# Replacements in a nanobody modelled against a bacterial octopine/nopaline dehydrogenase domain

The nanobody covered a mostly helical surface on the alpha-helical domain of a bacterial NAD/NADP octopine/nopaline dehydrogenase. A glutamate-rich helix lay there beside a proline-containing loop and a helix bearing methionine and aromatic side chains. All structures and binding changes were computed, and none was measured in the laboratory.

Target sequence: MSSIFDMPCKSLPNYLSVTLTPSNPIFHTSRLYSIFKDWHEGITYPRNILFHEEWNNEASEIMIACDNELQSLCNKIPLDLSSVESLQDYYESHFPREMTNKIRSIKAFKGLKSPMIEIENRWIPDWNSRYFIADFNYELKVIKDISDLFAVPTPTIYMLWQWYCENTENNDSSFF

Starting nanobody sequence: EVQLVESGGGLVQAGGSLRLSCVASGILSDSTIMAWYRQPPGNERDWVATIGSSSTYYADSVKGRFTVSRDNAKNTLYLQMNSLEPEDTATYYCWDTLRQIWGQGTLVTVSS

Folding the sequences together gives this model.
Amino acid sequence: MSSIFDMPCKSLPNYLSVTLTPSNPIFHTSRLYSIFKDWHEGITYPRNILFHEEWNNEASEIMIACDNELQSLCNKIPLDLSSVESLQDYYESHFPREMTNKIRSIKAFKGLKSPMIEIENRWIPDWNSRYFIADFNYELKVIKDISDLFAVPTPTIYMLWQWYCENTENNDSSFF
Amino acid sequence: EVQLVESGGGLVQAGGSLRLSCVASGILSDSTIMAWYRQPPGNERDWVATIGSSSTYYADSVKGRFTVSRDNAKNTLYLQMNSLEPEDTATYYCWDTLRQIWGQGTLVTVSS
């Protein structure tokens, strides 16, 4: 199969606009890293950490950095990708503390738990959850591969991807 | 208003070592994600290393030879470069991922 850029020119902006939409691959992966960055085999947590209600400034910093990198990628691609809205604009929050307060305030997110498994009254990350598998392997990885294709620096997105690979023993094969 | 200033570059023989510094005019927190890039003569900037709050990541070409670290009390990011090779010749830049700012760069020349 040739690269995705062998598609007819008219359909390519729609494909990239959907593929580069940041909601899951930037939002979820930033938060997962912020919760589990220090985890290794043998570490357990005393409870399930609430995903949004306990959102912290580190998650916001990572998400804003990834969001900036994604927008830089959209600007580098010689196509009209103006329909790809940044998370900063969507949440009307451009600084980490604003973003943290915004995400914590959304009633629809109240009570939502992190992807964790309970074992003997302790909790560990559920690496088989859709939060990990789908968001990293099928969304973040694709964004990273596109950024490599266009030679756009994405050190934060790359850091999240490498962190995931180290914890799940994935290889770093290019999608393209 | 935040500025990054790299220093510590210079001429070094192959096999030698250098330590680069990147001083920020603003506050660096433990959670600030910083990176080192390098630009070989006539080429684009290549990623070298990233430092997050609890982990570090390296390009394959520098793993085992380079170590990134930070001292938040001094608002300073470091790159320790050991076992330098002529291919490491480049201008080295630090990058603040959140604020999207580059330093001015410091030149490293590795002679054979």
């Amino acid at each position: 199969m040739s690269s995705i850029f062998d598609m007819p020119c008219k359909s390519l902006p729609n494909y990239l606009s959907v593929t580069l939409t940041p909601s899951n691959p930037i939002f979820h992966t930033s938060r997962l890293y912020s919760i589990f960055k220090d985890w290794h085999e043998g570490i357990t947590y005393p409870r399930n950490i609430l995903f949004h209600e306990e959102w912290n400034n580190e998650a916001s910093e990572i998400m804003i950095a990834c969001d900036n990198e994604l927008q830089s990628l959209c600007n580098k691609i010689p196509l009209d990708l103006s329909s790809v809205e940044s998370l900063q604009d969507y949440y009307e929050s451009h600084f980490p503390r604003e973003m943290t307060n915004k995400i914590r305030s959304i009633k629809a997110f109240k009570g939502l738990k992190s992807p964790m498994i309970e074992i003997e009254n302790r909790w560990i990350p559920d690496w088989n959850s859709r939060y990990f598998i789908a968001d990293f392997n099928y969304e973040l990885k694709v964004i990273k591969d596109i950024s490599d294709l266009f030679a756009v620096p994405t050190p934060t997105i790359y850091m999240l991807w490498q962190w995931y690979c180290e914890n799940t023993e994935n290889n770093d094969s290019s999608f393209f | 208003e935040v500025q990054l200033v790299e220093s510590g570059g210079g001429l070094v023989q192959a096999g030698g070592s250098l330590r680069l510094s990147c001083v920020a005019s603003g506050i660096l927190s433990d959670s600030t994600i910083m990176a080192w890039y390098r630009q070989p003569p006539g080429n684009e900037r290549d990623w070298v290393a990233t430092i997050g709050s609890s982990s570090t990541y390296y390009a394959d070409s520098v793993k085992g030879r380079f170590t990134v670290s930070r001292d938040n009390a001094k608002n300073t990011l470091y790159l320790q470069m050991n076992s330098l090779e002529p291919e490491d010749t480049a201008t080295y830049y630090c990058w603040d991922t959140l604020r999207q700012i580059w330093g001015q760069g410091t030149l490293v020349t590795v002679s054979s």

Numbering ran sequentially along each chain rather than by an antibody scheme. Each round was built on the running best, initially the starting design, and compared with it.

Round 1. S53D/T97M replaced a CDR2 serine hydrogen-bonded to target K37 and E58, and a CDR3 threonine that grazed target A65, N68, E69, P155 and T156. The pair was predicted to weaken binding greatly and was dropped. No reliable binding arrangement emerged. Aspartate may have been repelled by target E58, or methionine may have been too large.

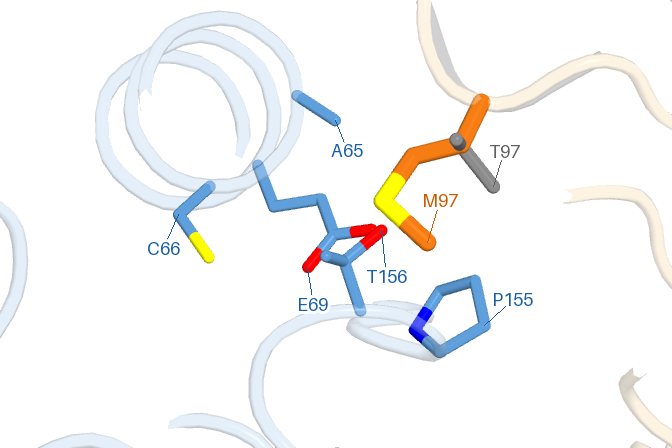
T97M overlaid on the earlier design's pose near target A65, E69, P155 and T156, with the old side chain gray, the new one orange and target residues blue. In every panel, a dashed line is a polar contact in that particular model; the description keeps to bonds found in a majority of the models.

Round 2. Y57L replaced the CDR2 tyrosine that lay against target M159, Q162, W163 and E166. The modelled interface deteriorated sharply, and tyrosine stayed. The variant could not be placed with confidence, perhaps because leucine lacked the broad ring and hydroxyl suited to this partly polar patch.

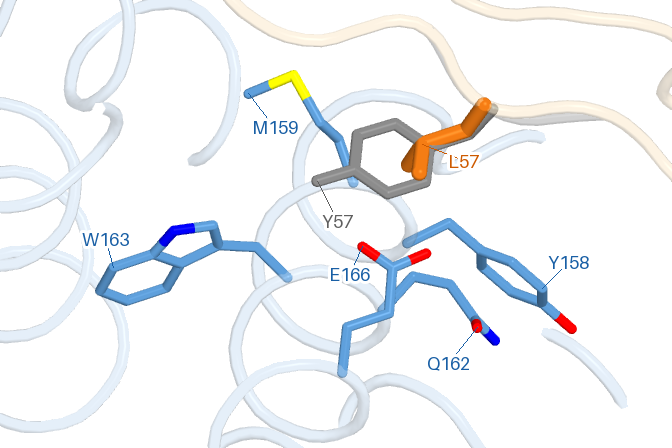
Y57L beside target Y158, M159, Q162, W163 and E166.

Round 3. S53R/T97V altered the serine bonded to target K37 and E58 and the threonine loosely touching the surface around target A65 and P155. Together they were expected to hurt binding severely and were discarded. With no dependable pose, neither arginine's length nor the missing hydroxyls could be singled out.

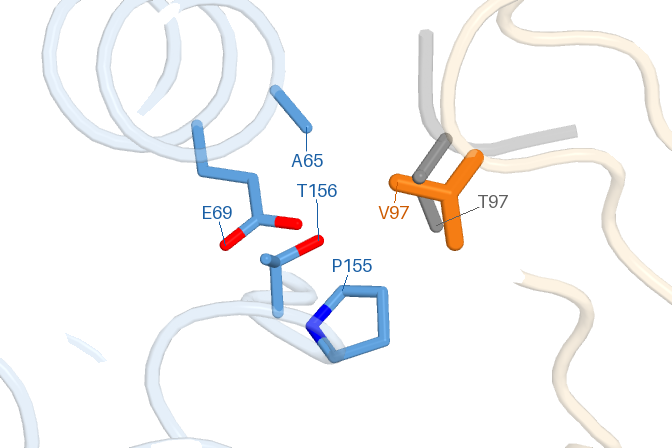
T97V near target A65, E69, P155 and T156.

Round 4. T97S removed a methyl group from the threonine that skimmed target A65, N68, E69, P155 and T156. It was predicted to strengthen binding and gave the new running best. Serine settled against target A65 and E69, hydrogen-bonding to E69 and, through its backbone, to N68. Binder A35 and W95 also gained packing against target P155. The smaller side chain probably allowed a closer approach while keeping a hydroxyl for the glutamate.

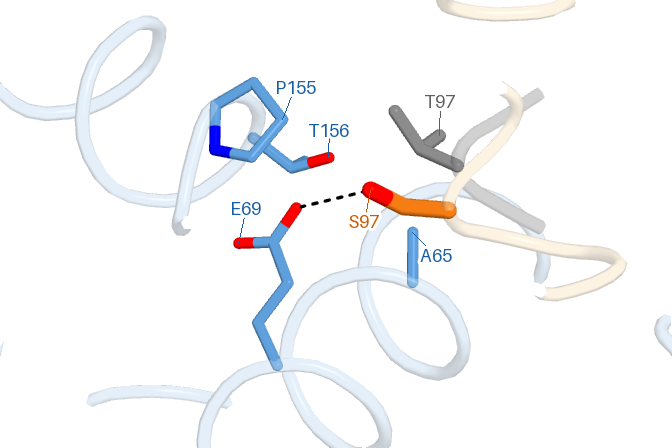
T97S with target A65, E69, P155 and T156.

Round 5. T32N/S53R changed a CDR1 threonine in faint contact with target E61, along with the serine bonded to target K37 and E58. The modelled interface deteriorated greatly, so neither replacement was kept. The nanobody had no credible placement from which to read the cause.

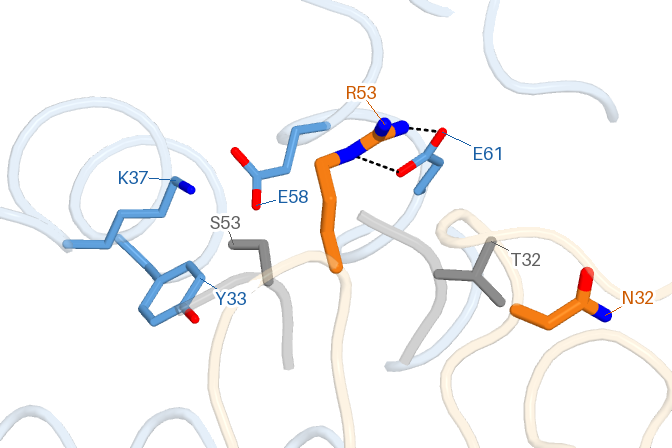
T32N/S53R near target Y33, K37, E58 and E61.

Round 6. S53R alone replaced the same serine, still hydrogen-bonded to target K37 and E58. It was predicted to weaken binding drastically and was set aside. Again no trustworthy pose formed, so arginine sufficed for a large loss in this background. It may have lacked room or come too near the positive charge of target K37.

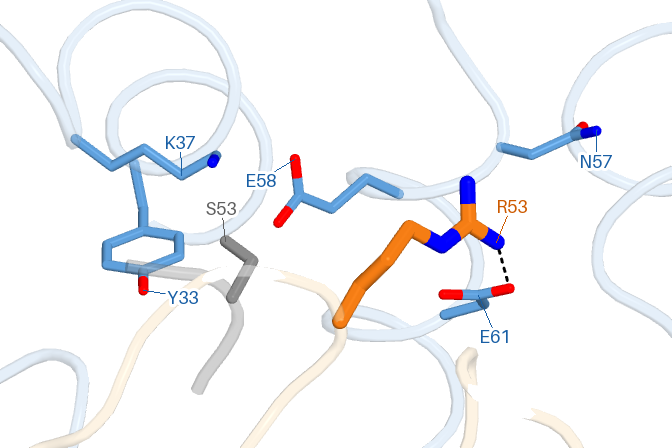
S53R among target Y33, K37, N57, E58 and E61.

Round 7. T32N/G52H replaced the threonine that brushed target E61 and a CDR2 glycine that lightly touched target Y33 and M159. The modelled interface improved, and both replacements entered the running best. Binder N32 made no lasting contact, whereas H52 rested against target E58 and I62 and hydrogen-bonded to E61. Binder Y37 and T50 gained hydrogen bonds to the backbone of target T154 and P155, respectively, and binder W47 met P155. Binder S31 lost its hold on target E58 and E61, as did binder I33 on target M159. Histidine plausibly filled empty space beside the acidic helix, although its effect was not isolated.

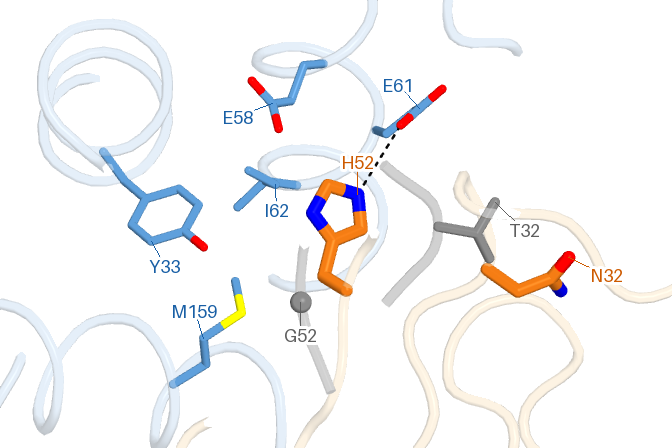
T32N/G52H with target Y33, E58, E61, I62 and M159.

Round 8. L98N replaced a CDR3 leucine that had touched target E61, I64, N68 and P96 in the starting design but no longer held a steady contact. Predicted binding was essentially unchanged, and leucine remained. Asparagine found no partner either, suggesting that this position now contributed little.

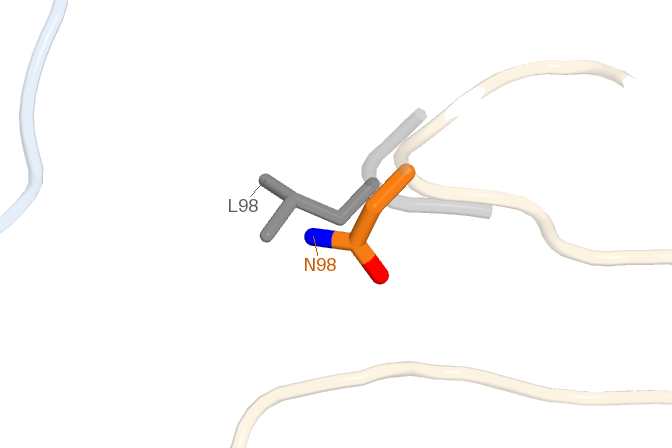
L98N, with no target residue near enough to be drawn.

Round 9. A35M lengthened the CDR1 alanine that sat against target P155. This was expected to hurt binding badly, and the running best stood. No reliable complex was obtained, probably because the space against the proline could not hold a long side chain.

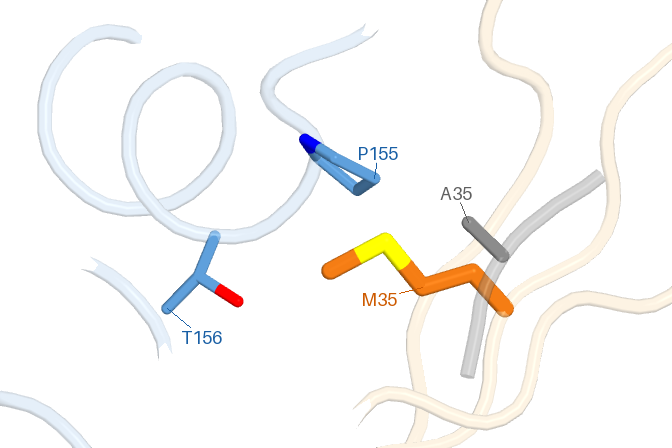
A35M beside target P155 and T156.

Round 10. H52Y/S55V changed the CDR2 histidine engaging target E58, E61 and I62, and a nearby serine that grazed target Y33 and K37. The modelled interface deteriorated steeply, and the pair was rejected. Tyrosine kept histidine's contacts and added target M159, valine only brushed target Y33, and binder Y57 reached target E166. These contacts did not explain the loss.

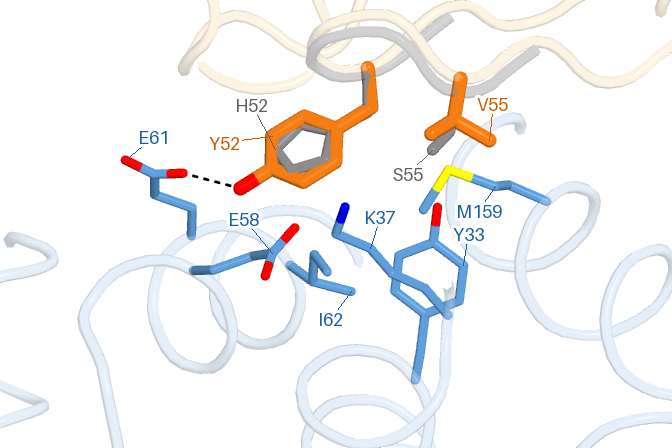
H52Y/S55V near target Y33, K37, E58, E61, I62 and M159.

Round 11. I33F put an aromatic ring in place of the CDR1 isoleucine resting on target T156. Binding was predicted to weaken greatly, so isoleucine was retained. The variant's placement was uncertain, and the rigid ring may have been too bulky for the space between the target helices.

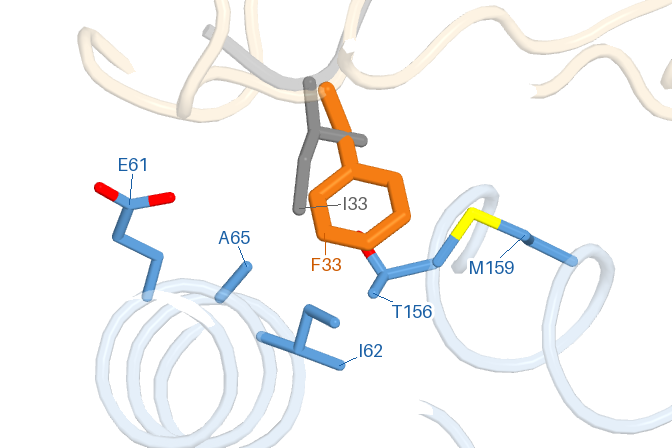
I33F overlaid on the earlier design's pose, with target E61, I62, A65, T156 and M159.

Round 12. A35S added a hydroxyl to the alanine packed against target P155. The replacement was expected to hurt severely and was not kept. Serine scarcely met the proline, and contacts were lost between binder I33 and target T156, binder Y37 and the target T154 backbone, and binder W47 and P155. Binder S31, I33 and H52 gained contacts with target E61, M159 and Y33, respectively. A polar group against the proline ring probably unsettled the surrounding packing.

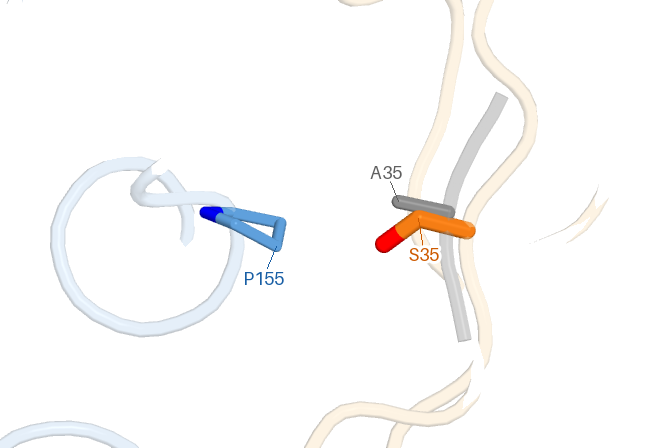
A35S next to target P155.

Round 13. S31H/Q100S replaced a CDR1 serine in marginal contact with target E61 and a CDR3 glutamine hydrogen-bonded to target S72. The modelled interface deteriorated sharply, leaving the running best in place. Histidine lay against target E61 and hydrogen-bonded to it, while binder S100 had no stable contact. Losing glutamine's reach may have outweighed the new bond, but the replacements were not tested apart.

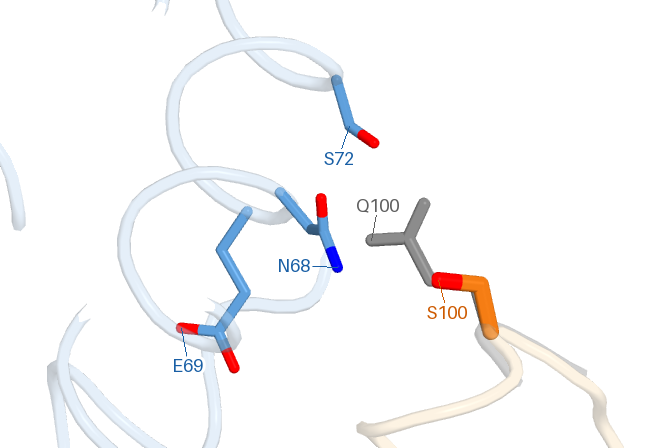
Q100S near target N68, E69 and S72.

Round 14. S53R/L98M changed the CDR2 serine, which by now only grazed target K37, and the CDR3 leucine that lacked a steady partner. The pair was predicted to strengthen binding and was carried forward. Arginine lay along target E58 and formed a salt bridge with E61, while methionine stayed unengaged. Binder H52 gained packing against target E61, and binder S55 hydrogen-bonded to target Y33 and K37. The contacts pointed to arginine, though it was not isolated here. The contrast with round 6 suggested that T32N/G52H had repositioned CDR2, letting arginine reach the glutamates with no serine hydrogen bonds left to sacrifice.

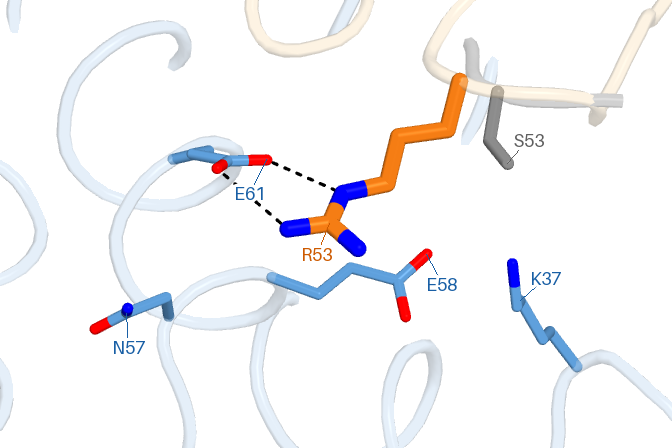
S53R with target K37, N57, E58 and E61.

Round 15. Y57W/Y58I replaced adjacent CDR2 tyrosines. Binder Y57 hydrogen-bonded to target Y33 and lay against Y33, M159, Q162 and W163, while binder Y58 bonded through its backbone to target Q162. The combination was expected to hurt binding and was dropped. Tryptophan preserved the contacts at position 57 and added target E166, and binder I33 met target A65, but binder I58 hardly touched Q162. Binder D60 also came close to the like-charged target E166. That repulsion and the lost backbone bond may have outweighed the extra packing.

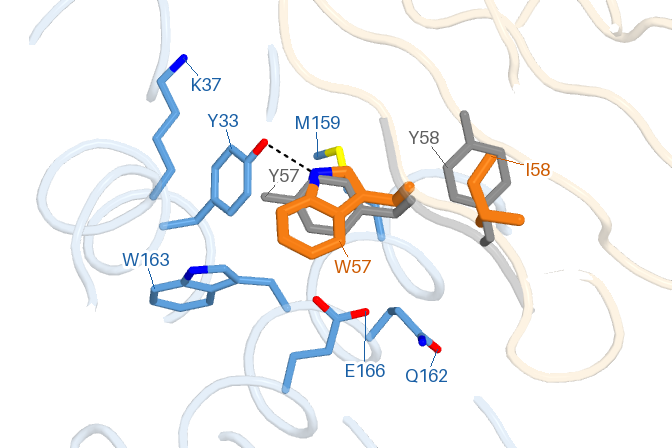
Y57W/Y58I beside target Y33, K37, M159, Q162, W163 and E166.

Round 16. N32D/M98L placed an acid in CDR1 and restored leucine in CDR3, at positions without persistent target contacts. The modelled interface stayed about the same, and the running best was retained. Neither new residue engaged the target, consistent with methionine having mattered little in round 14.

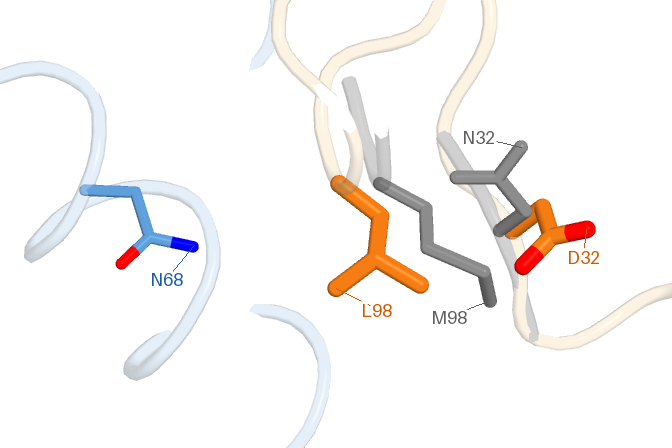
N32D/M98L with target N68.

Round 17. I33M/Y58L replaced the isoleucine against target T156 and the tyrosine whose backbone bonded to target Q162. The pair was predicted to weaken binding greatly and was discarded. Methionine touched target T156 and M159, but leucine only skimmed Q162, and binder S55 lost its bond to target K37. As in round 15, an aliphatic residue at binder position 58 coincided with loss of the backbone bond. Tyrosine may have held that backbone in position, although it was never replaced alone.

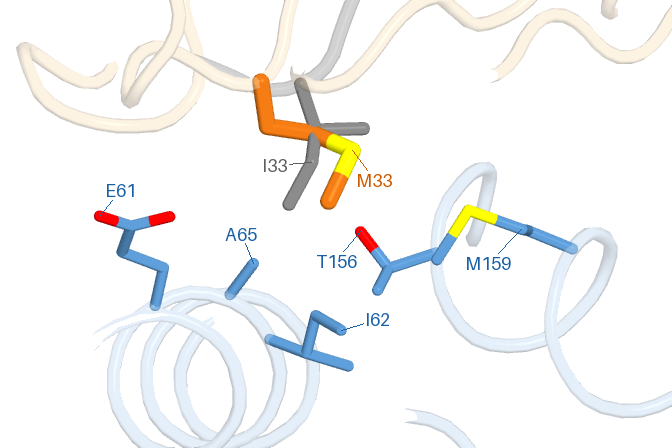
I33M among target E61, I62, A65, T156 and M159.

The best design overall came from round 14 and carried T32N/G52H/S53R/T97S/L98M. Its interface was modelled with confidence, and it was predicted to bind far better than the starting nanobody.

Final sequence: EVQLVESGGGLVQAGGSLRLSCVASGILSDSNIMAWYRQPPGNERDWVATIHRSSTYYADSVKGRFTVSRDNAKNTLYLQMNSLEPEDTATYYCWDSMRQIWGQGTLVTVSS

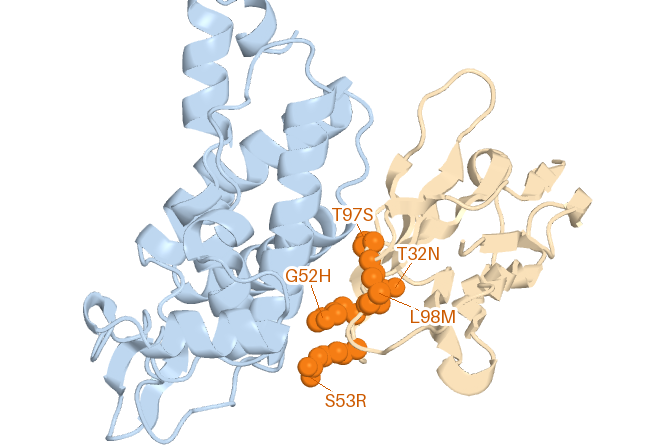
The whole final complex, with the target pale blue, the binder pale orange and side chains differing from the start as orange spheres.

Along the target's acidic helix, the predictions favored hydrogen-bond donors and a well-placed positive charge. Binder H52 and R53 engaged target E58 and E61, although arginine was favored only once T32N/G52H was present. At binder position 97, small, polar serine was preferred to threonine. Around target P153 to T156, the favored fit was close and largely nonpolar, with alanine at binder position 35 and isoleucine at 33, supported by binder Y37, W47, T50, W95 and W102. Binder Y57 supplied an aromatic ring for the patch around target M159 and W163. Polar contacts completed the interface, joining binder S55 to target Y33 and K37, binder Y58 and D60 to target Q162, binder K63 to target E166, and binder Q100 to target S72. Binder positions 32 and 98 appeared tolerant once they were out of contact.

The predictions disfavored a larger or polar residue at binder position 35, phenylalanine at 33 and leucine at 57. Evidence from paired replacements also argued, less directly, against aliphatic residues at 58, a shortened side chain at 100 and H52Y/S55V. Added contacts did not by themselves improve predicted binding, and the favored designs preserved the packing around the target's prolines while complementing its glutamates.